# Fitting a nanobody to a helical face of a Hyphomicrobiales toxin

The site on this toxin from Hyphomicrobiales, mostly helix with a little strand, mixes nonpolar side chains with charged ones. A binder must cover the greasy patches without stranding the charges away from water. Ours is a nanobody, and all the structures and binding effects described here are predicted, not measured.

Target sequence: MRVRLSAAARRDLSGIWTYSAKRWNEAQADRYVRLFAESFDGLARGSLKGRSADDIRTGYFKLAVGSHLVFYRMGTAGVIEVVRILHKRMDIDRHL

Starting nanobody: EVQLVESGGGLVQAGGSLRLSCVASGISLKGYLVAWYRQPPGNERDWVATIVTSQAYPADSVKGRFTVSRDNAKNTLYLQMNSLEPEDTATYYCWDLYHQIWGQGTLVTVSS

The two are predicted to dock like this:
Amino acid sequence: MRVRLSAAARRDLSGIWTYSAKRWNEAQADRYVRLFAESFDGLARGSLKGRSADDIRTGYFKLAVGSHLVFYRMGTAGVIEVVRILHKRMDIDRHL
Amino acid sequence: EVQLVESGGGLVQAGGSLRLSCVASGISLKGYLVAWYRQPPGNERDWVATIVTSQAYPADSVKGRFTVSRDNAKNTLYLQMNSLEPEDTATYYCWDLYHQIWGQGTLVTVSS
């Protein structure tokens, strides 16, 4: 399978980098963002699976990565579509 | 098809300068996270620098010597490398996290 990020999810990752670099440092921001790259590879290979997020949006899944949740859905042609990447403490329904 | 193509590598004397280019096709680099990494011979791939929106963030090991920039009109990421040292010898890659794509790399060799 293949993983594809929405425009919103790409912006979410950019914000995560900037926040992490400011809070800690740039090297830690790189390491943290690479956790998401590893999770996308895991989803694509089938070695990772998220839990159902149907209680929030029908057909959505969520995967915990660090302090964030990766929200994704199964798209067409074997594509996994990452829709948003939101902090665990966010109001997910409002932001999803 | 999404592709990243690095160029500008070569042999350079210590203390010299080199500018690498990464041309993207099939995606826009504008306003999103793109990074440079390098892989020294026989070693793991190391992070070099990241650009987020318009802000560049170099690694400590290259801060002050390397500059990252982006030309949105040409959809191209640049790495300006100054004061090169033999330990900068590596294959340099640009990387698009969002599509999980690496370029094929461009070799930089810094001789003593």
């Amino acid at each position: 399978m293949r993983v594809r990020l929405s425009a919103a999810a790409r912006r979410d990752l950019s914000g995560i980098w900037t926040y992490s670099a400011k809070r800690w440092n740039e090297a830690q921001a790189d390491r943290y963002v690479r956790l998401f790259a590893e999770s996308f590879d895991g989803l694509a290979r089938g070695s990772l699976k998220g839990r159902s997020a149907d209680d929030i949006r029908t057909g959505y899944f969520k995967l915990a990565v660090g302090s964030h949740l990766v929200f994704y859905r199964m798209g067409t042609a074997g594509v996994i579509e990452v829709v948003r990447i939101l902090h665990k403490r966010m109001d997910i329904d409002r932001h999803l | 098809e999404v592709q990243l193509v690095e160029s500008g590598g070569g042999l350079v004397q210590a203390g010299g300068s080199l500018r690498l280019s990464c041309v993207a096709s099939g995606i826009s680099l504008k306003g999103y996270l793109v990074a440079w990494y390098r892989q020294p011979p026989g070693n793991e791939r190391d992070w070099v620098a990241t650009i987020v929106t318009s802000q560049a963030y170099p690694a400590d090991s290259v801060k002050g010597r390397f500059t990252v920039s982006r030309d949105n009109a040409k959809n191209t990421l640049y790495l300006q490398m100054n004061s090169l040292e033999p330990e900068d010898t590596a294959t340099y890659y640009c990387w698009d996290l969002y599509h999980q794509i690496w370029g094929q790399g461009t070799l930089v060799t810094v001789s003593s």

Numbering runs sequentially along each chain, without an antibody scheme. Edits are always to the binder, and each variant is compared with the parent sequence, the best design up to that point.

## 1. Val52Met/Tyr98Phe

Val52, in CDR2, rests on target Ser14 and Trp17, while Tyr98, in CDR3, meets target Leu5 and Arg10. Predicted affinity decreases sharply. No reliable pose emerges, and the pair alone cannot show which edit is responsible.

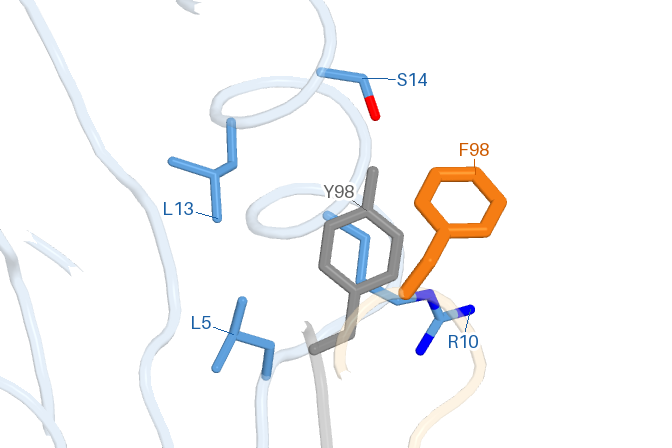
Tyr98Phe near target Leu5, Arg10, Leu13 and Ser14, with the old side chain gray, the new one orange and target residues blue. The close-ups each come from a single predicted structure, whose polar contacts are dashed; the description keeps to bonds found in a majority of the models.

## 2. Tyr57Trp/Trp95Leu

Tyr57 of CDR2 lies against target Trp17 and Glu26, and Trp95 of CDR3 covers target Ala37. The variant underperforms badly in silico. Its placement is uncertain; either the enlarged ring or the lost one could be the cause.

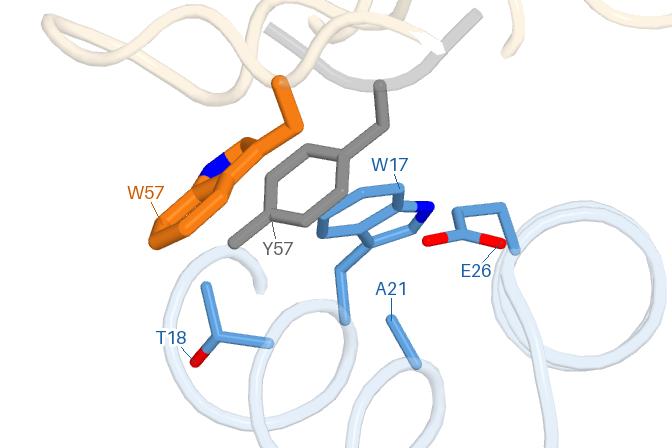
Tyr57Trp with target Trp17, Thr18, Ala21 and Glu26.

## 3. Tyr98Ile

This edit removes the ring touching target Leu5 and Arg10. The predicted effect is negative. The pose is unreliable, but a branched side chain may cover arginine's long stem less well than a flat ring.

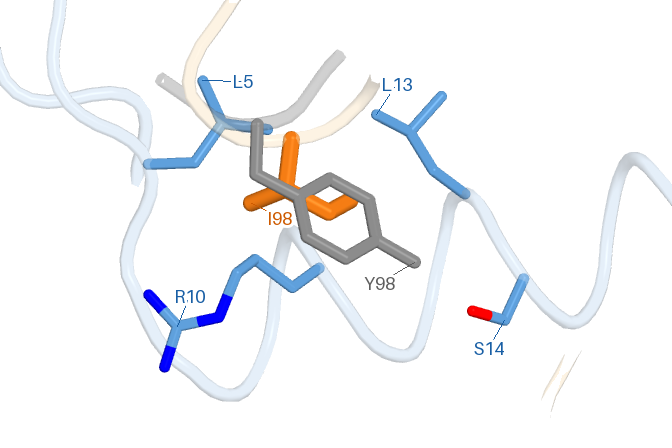
Tyr98Ile, overlaid on the earlier pose, with target Leu5, Arg10, Leu13 and Ser14.

## 4. Thr53Asn/His99Asn

Neither Thr53 in CDR2 nor His99 in CDR3 has a steady target contact. Predicted affinity increases, and this variant becomes the parent sequence. Asn53 grazes target Ser14 and Thr18, while Asn99 stays clear. Binder Val52 gains target Thr18, and binder Tyr98 leaves target Leu5. An amide plausibly suits those two target hydroxyls, though neither edit is isolated here.

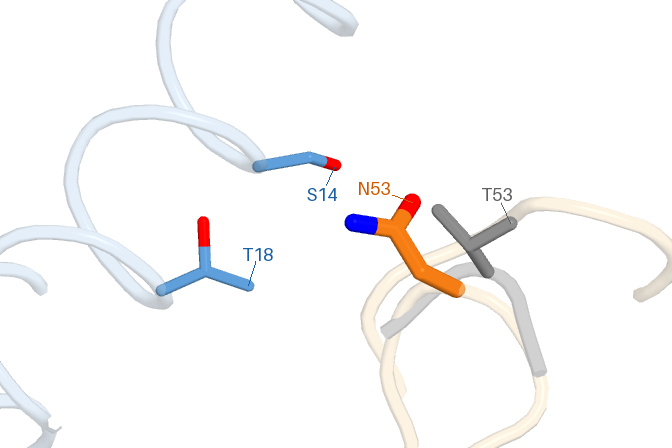
Thr53Asn with target Ser14 and Thr18.

## 5. Thr50Glu

Thr50, in CDR2, packs against target Trp17. The predicted effect is strongly negative. No dependable pose results. Glutamate may be too long for the space, and could also be repelled by nearby target Asp30.

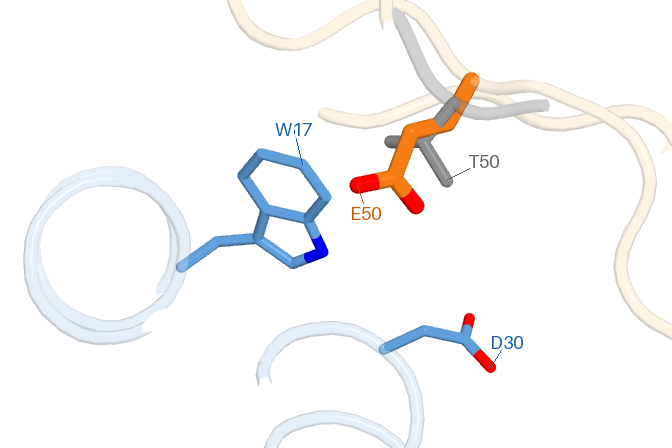
Thr50Glu, overlaid on the earlier pose, with target Trp17 and Asp30.

## 6. Val52Met

Val52 now contacts target Ser14, Trp17 and Thr18. With methionine, predicted affinity falls steeply. Met52 keeps the first two contacts but loses Thr18, suggesting that compact valine fits this helix better than a long, flexible chain. This edit could suffice to explain variant 1.

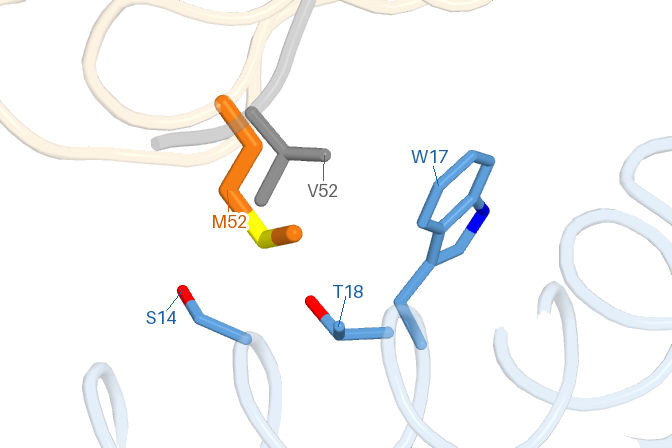
Val52Met with target Ser14, Trp17 and Thr18.

## 7. Asn53Leu

Asn53 brushes target Ser14 and Thr18. The leucine variant underperforms in silico. Leu53 finds no steady partner, and binder Val52 loses target Thr18. As leucine is similar in size, the amide's polarity probably matters.

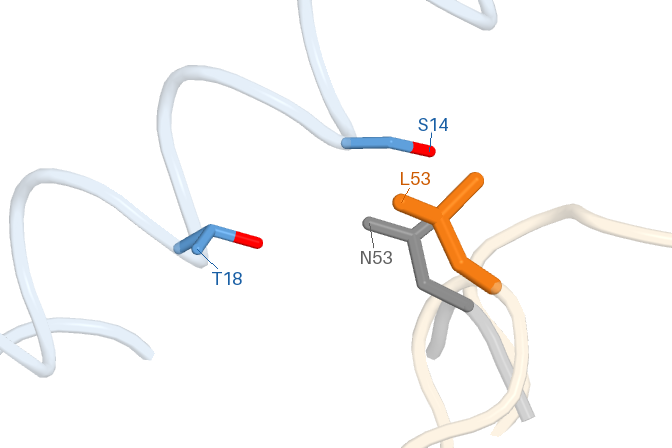
Asn53Leu with target Ser14 and Thr18.

## 8. Tyr32Lys/Thr50Arg

Tyr32, in CDR1, leans on target Arg10, and Thr50 on target Trp17. A large decrease in predicted affinity follows, with no trustworthy pose. Lysine could repel target Arg10, or arginine could crowd target Trp17.

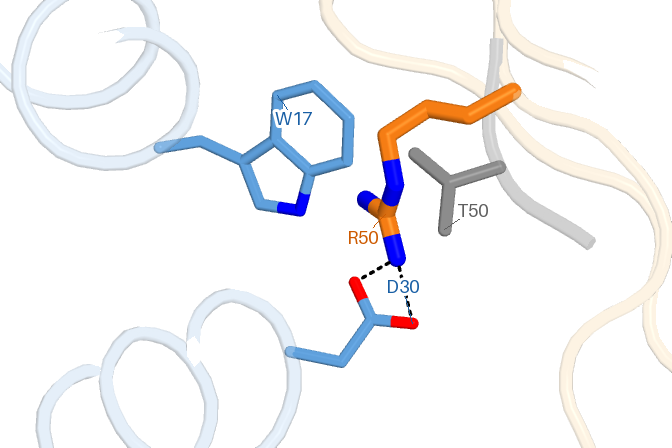
Thr50Arg with target Trp17 and Asp30.

## 9. Tyr32Trp

Here the ring against target Arg10 is enlarged. Predicted affinity is essentially unchanged, and the parent sequence stays. Trp32 makes no lasting target contact, so the tyrosine's packing seems dispensable.

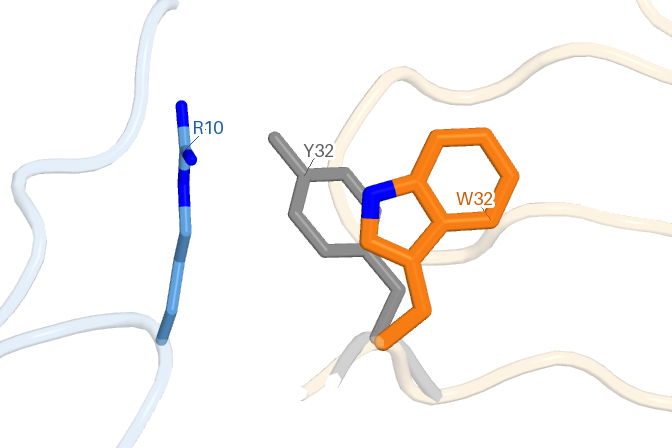
Tyr32Trp with target Arg10.

## 10. Leu33Val

Binder Leu33, in CDR1, touches target Trp17. Shortening it has a negative predicted effect. The valine meets target Ser14 instead. Binder Tyr98 and Gln100 pick up target Leu5 and Ala37 respectively, but this apparently cannot repay the lost cover on the tryptophan.

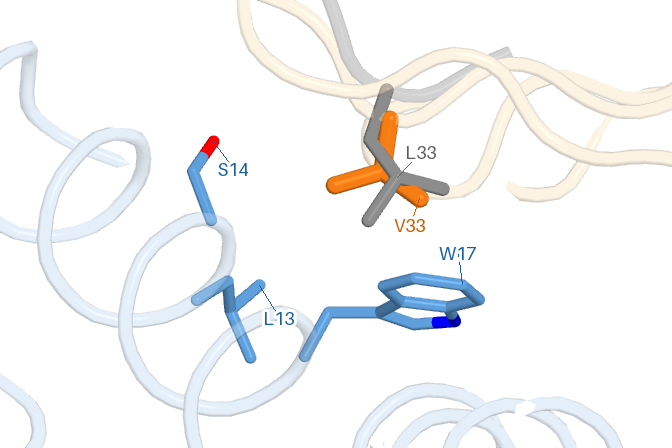
Leu33Val with target Leu13, Ser14 and Trp17.

## 11. Thr50Trp/Tyr57Phe

Both old residues contact target Trp17, and Tyr57 also reaches target Glu26. In silico, the variant underperforms by a wide margin. Its pose is unresolved. Crowding at binder position 50 would fit the earlier substitutions there, but the missing tyrosine hydroxyl may also count.

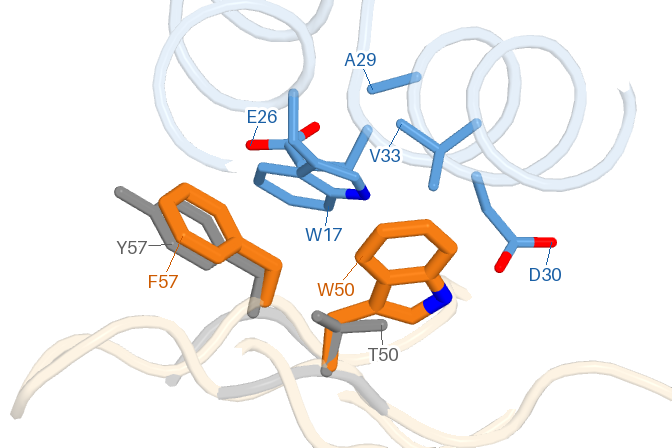
Thr50Trp/Tyr57Phe, overlaid on the earlier pose, with target Trp17, Glu26, Asp30 and Val33.

## 12. Tyr57Val/Tyr98Ala

Tyr57 spans target Trp17 and Glu26. In this parent sequence, Tyr98 packs on target Arg10 and Leu13 and hydrogen-bonds to target Ser14 and the Arg10 backbone. Predicted affinity decreases greatly. No convincing pose remains, perhaps because two broad contact surfaces vanish together.

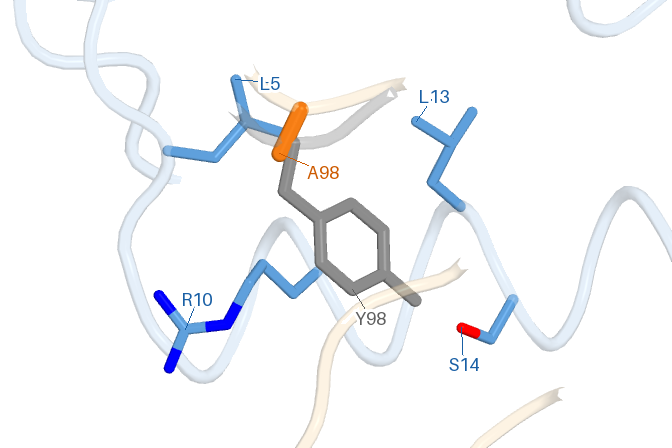
Tyr98Ala with target Leu5, Arg10, Leu13 and Ser14.

## 13. Tyr57Trp

The ring on target Trp17 and Glu26 grows, this time as a single edit. The predicted effect is neutral, so the edit is not kept. Trp57 retains both contacts and adds target Ala21 and Lys22. Possibly offsetting this, binder Asp60 nears the like-charged target Glu26, and binder Val52 loses target Thr18. Suspicion for variant 2 shifts toward Trp95Leu, although the parent sequence differed.

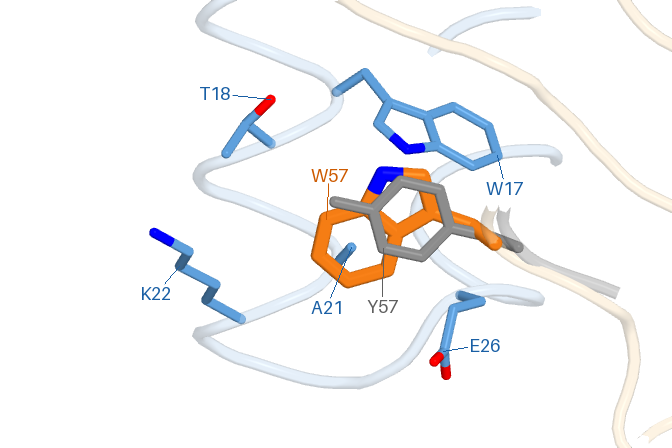
Tyr57Trp with target Trp17, Ala21, Lys22 and Glu26.

## 14. Val52Trp

Val52 sits against target Ser14, Trp17 and Thr18. Tryptophan here has a strongly negative predicted effect. The model cannot place the binder confidently; as with methionine, the likely problem is too little room.

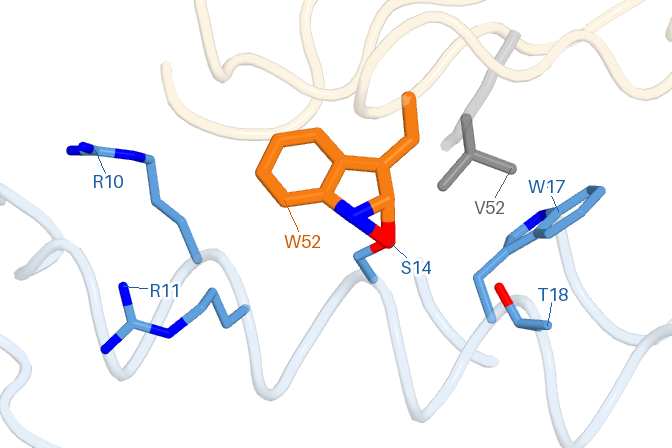
Val52Trp with target Ser14, Trp17 and Thr18.

## 15. Tyr57Leu/Leu97Phe

Tyr57 covers target Trp17 and Glu26, while Leu97 of CDR3 nestles among target Leu13, Val33 and Ala37. The pair underperforms severely in silico, with no settled pose. Phenylalanine may overfill that nonpolar patch, or losing the tyrosine ring may be enough.

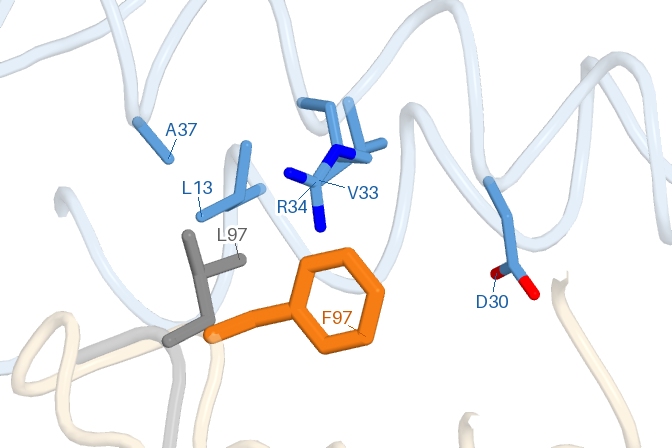
Leu97Phe with target Leu13, Val33 and Ala37.

## 16. Leu33Phe

The leucine touching target Trp17 becomes aromatic. Predicted affinity increases greatly, giving a new parent sequence. Phe33 keeps that contact, while binder Tyr32, Leu97 and Tyr98 lose packing on target Arg10, Ala37 and Leu13 respectively. The contacts alone do not explain the gain. Fuller cover of the tryptophan would fit the predicted order of phenylalanine, then leucine, then valine.

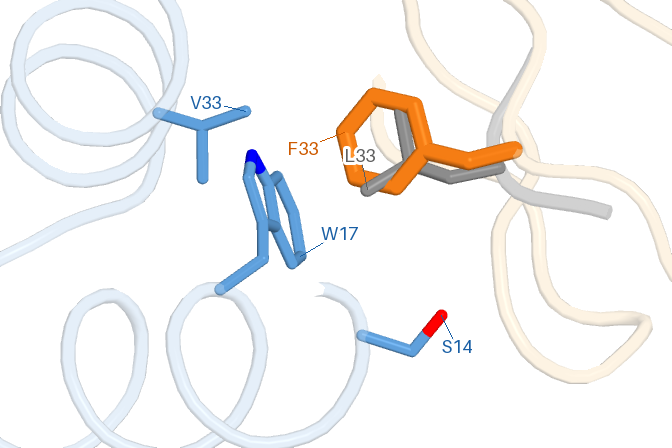
Leu33Phe with target Ser14, Trp17 and Val33.

## 17. Tyr98Phe

Tyr98 packs on target Arg10 and hydrogen-bonds to its backbone and to target Ser14. Without the hydroxyl, predicted affinity holds about level, and the parent sequence is retained. Phe98 gives up both bonds but packs on target Arg10 and Leu13. Given the isoleucine result, the ring seems to matter more than the hydroxyl.

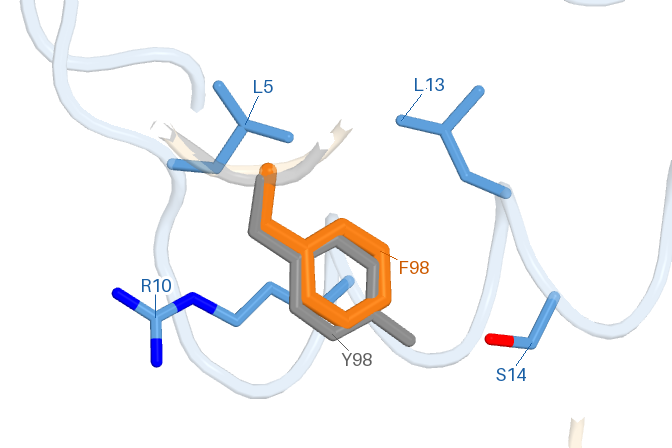
Tyr98Phe with target Leu5, Arg10, Leu13 and Ser14.

## 18. Tyr57Leu/Tyr98Phe

Tyr57 contacts target Trp17 and Glu26, and Tyr98 engages target Arg10 and Ser14. The predicted effect is large and negative. Leu57 keeps only Trp17, Phe98 touches target Leu5, Arg10 and Leu13, and binder Tyr32 loses a hydrogen bond to target Arg10. Since Tyr98Phe alone is neutral, the likely cause is leucine's poorer reach at position 57.

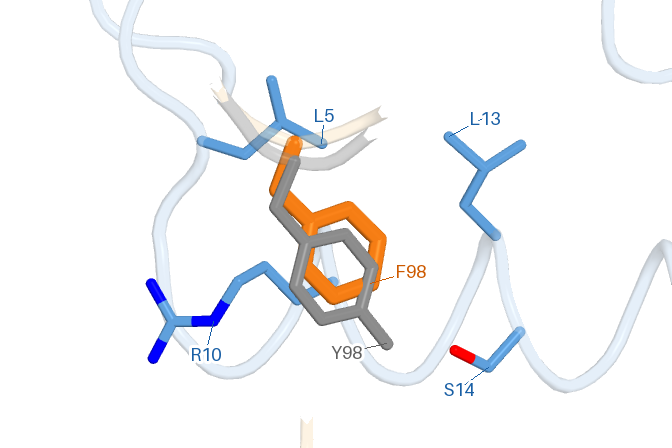
Tyr98Phe with target Leu5, Arg10, Leu13 and Ser14.

## 19. Tyr32Gly/Tyr98Phe

Tyr32 hydrogen-bonds to target Arg10, while Tyr98 packs on that residue and bonds to its backbone and to target Ser14. This variant outperforms the parent sequence in silico and replaces it. Gly32 has no steady contact, and Phe98 lies on target Arg10 and Leu13. Binder Phe33 gains target Val33, binder Leu97 regains target Ala37, and binder Asn53 hydrogen-bonds to target Thr18. Glycine may let CDR1 settle closer, though it is never tested without Phe98.

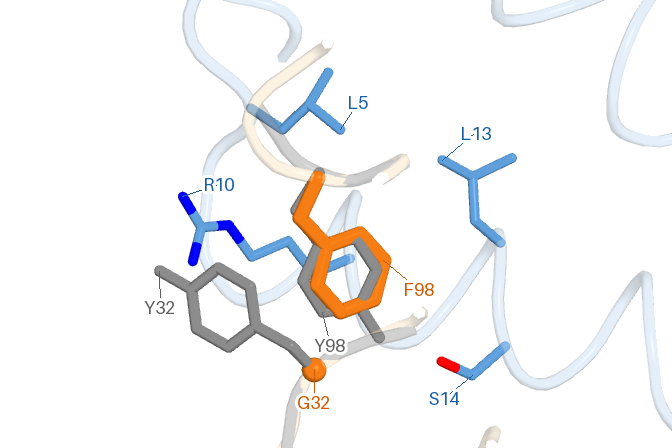
Tyr32Gly/Tyr98Phe with target Leu5, Arg10, Leu13 and Ser14.

## What this target wants from a binder

The best design is variant 19, carrying Tyr32Gly/Leu33Phe/Thr53Asn/Tyr98Phe/His99Asn. It far outperforms the start in silico, and its interface is confidently modelled.

Final nanobody: EVQLVESGGGLVQAGGSLRLSCVASGISLKGGFVAWYRQPPGNERDWVATIVNSQAYPADSVKGRFTVSRDNAKNTLYLQMNSLEPEDTATYYCWDLFNQIWGQGTLVTVSS

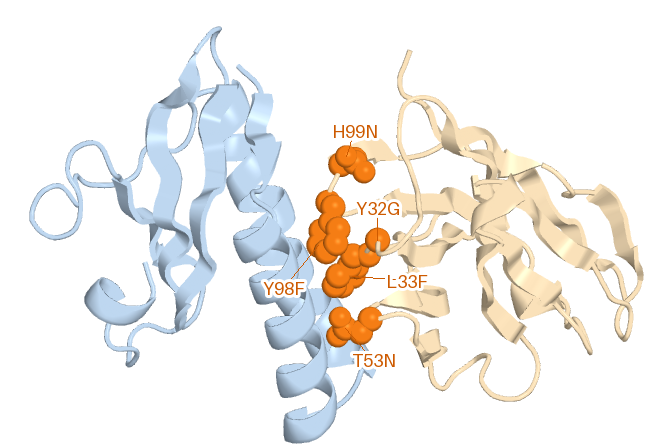
The final complex, with the target pale blue, the binder pale orange and side chains that differ from the start as orange spheres.

The predictions favor surrounding target Trp17 with side chains of the right size: phenylalanine at binder position 33, compact valine at 52, and tyrosine or tryptophan at 57, long enough to reach target Glu26. They also favor polar asparagine at binder position 53, beside target Thr18, and a ring at 98, against target Arg10 and Leu13. Binder position 32 appears to need no target contact.

Binder Trp95 and Leu97 cover the nonpolar patch around target Ala37 and seem worth keeping, though each is edited only in a pair. Three further contacts go untested. Framework Tyr37 hydrogen-bonds to target Asp30 and packs on target Arg34, framework Trp47 lies along target Glu26, Ala27 and Asp30, and CDR3 Gln100 meets target Val3 and Phe40.

The predictions argue against replacing binder Thr50 with large or charged residues, enlarging binder Val52, shrinking position 33, or trading the rings at 57 and 98 for aliphatic chains. They reward close fit, and extra contacts alone do not reliably help.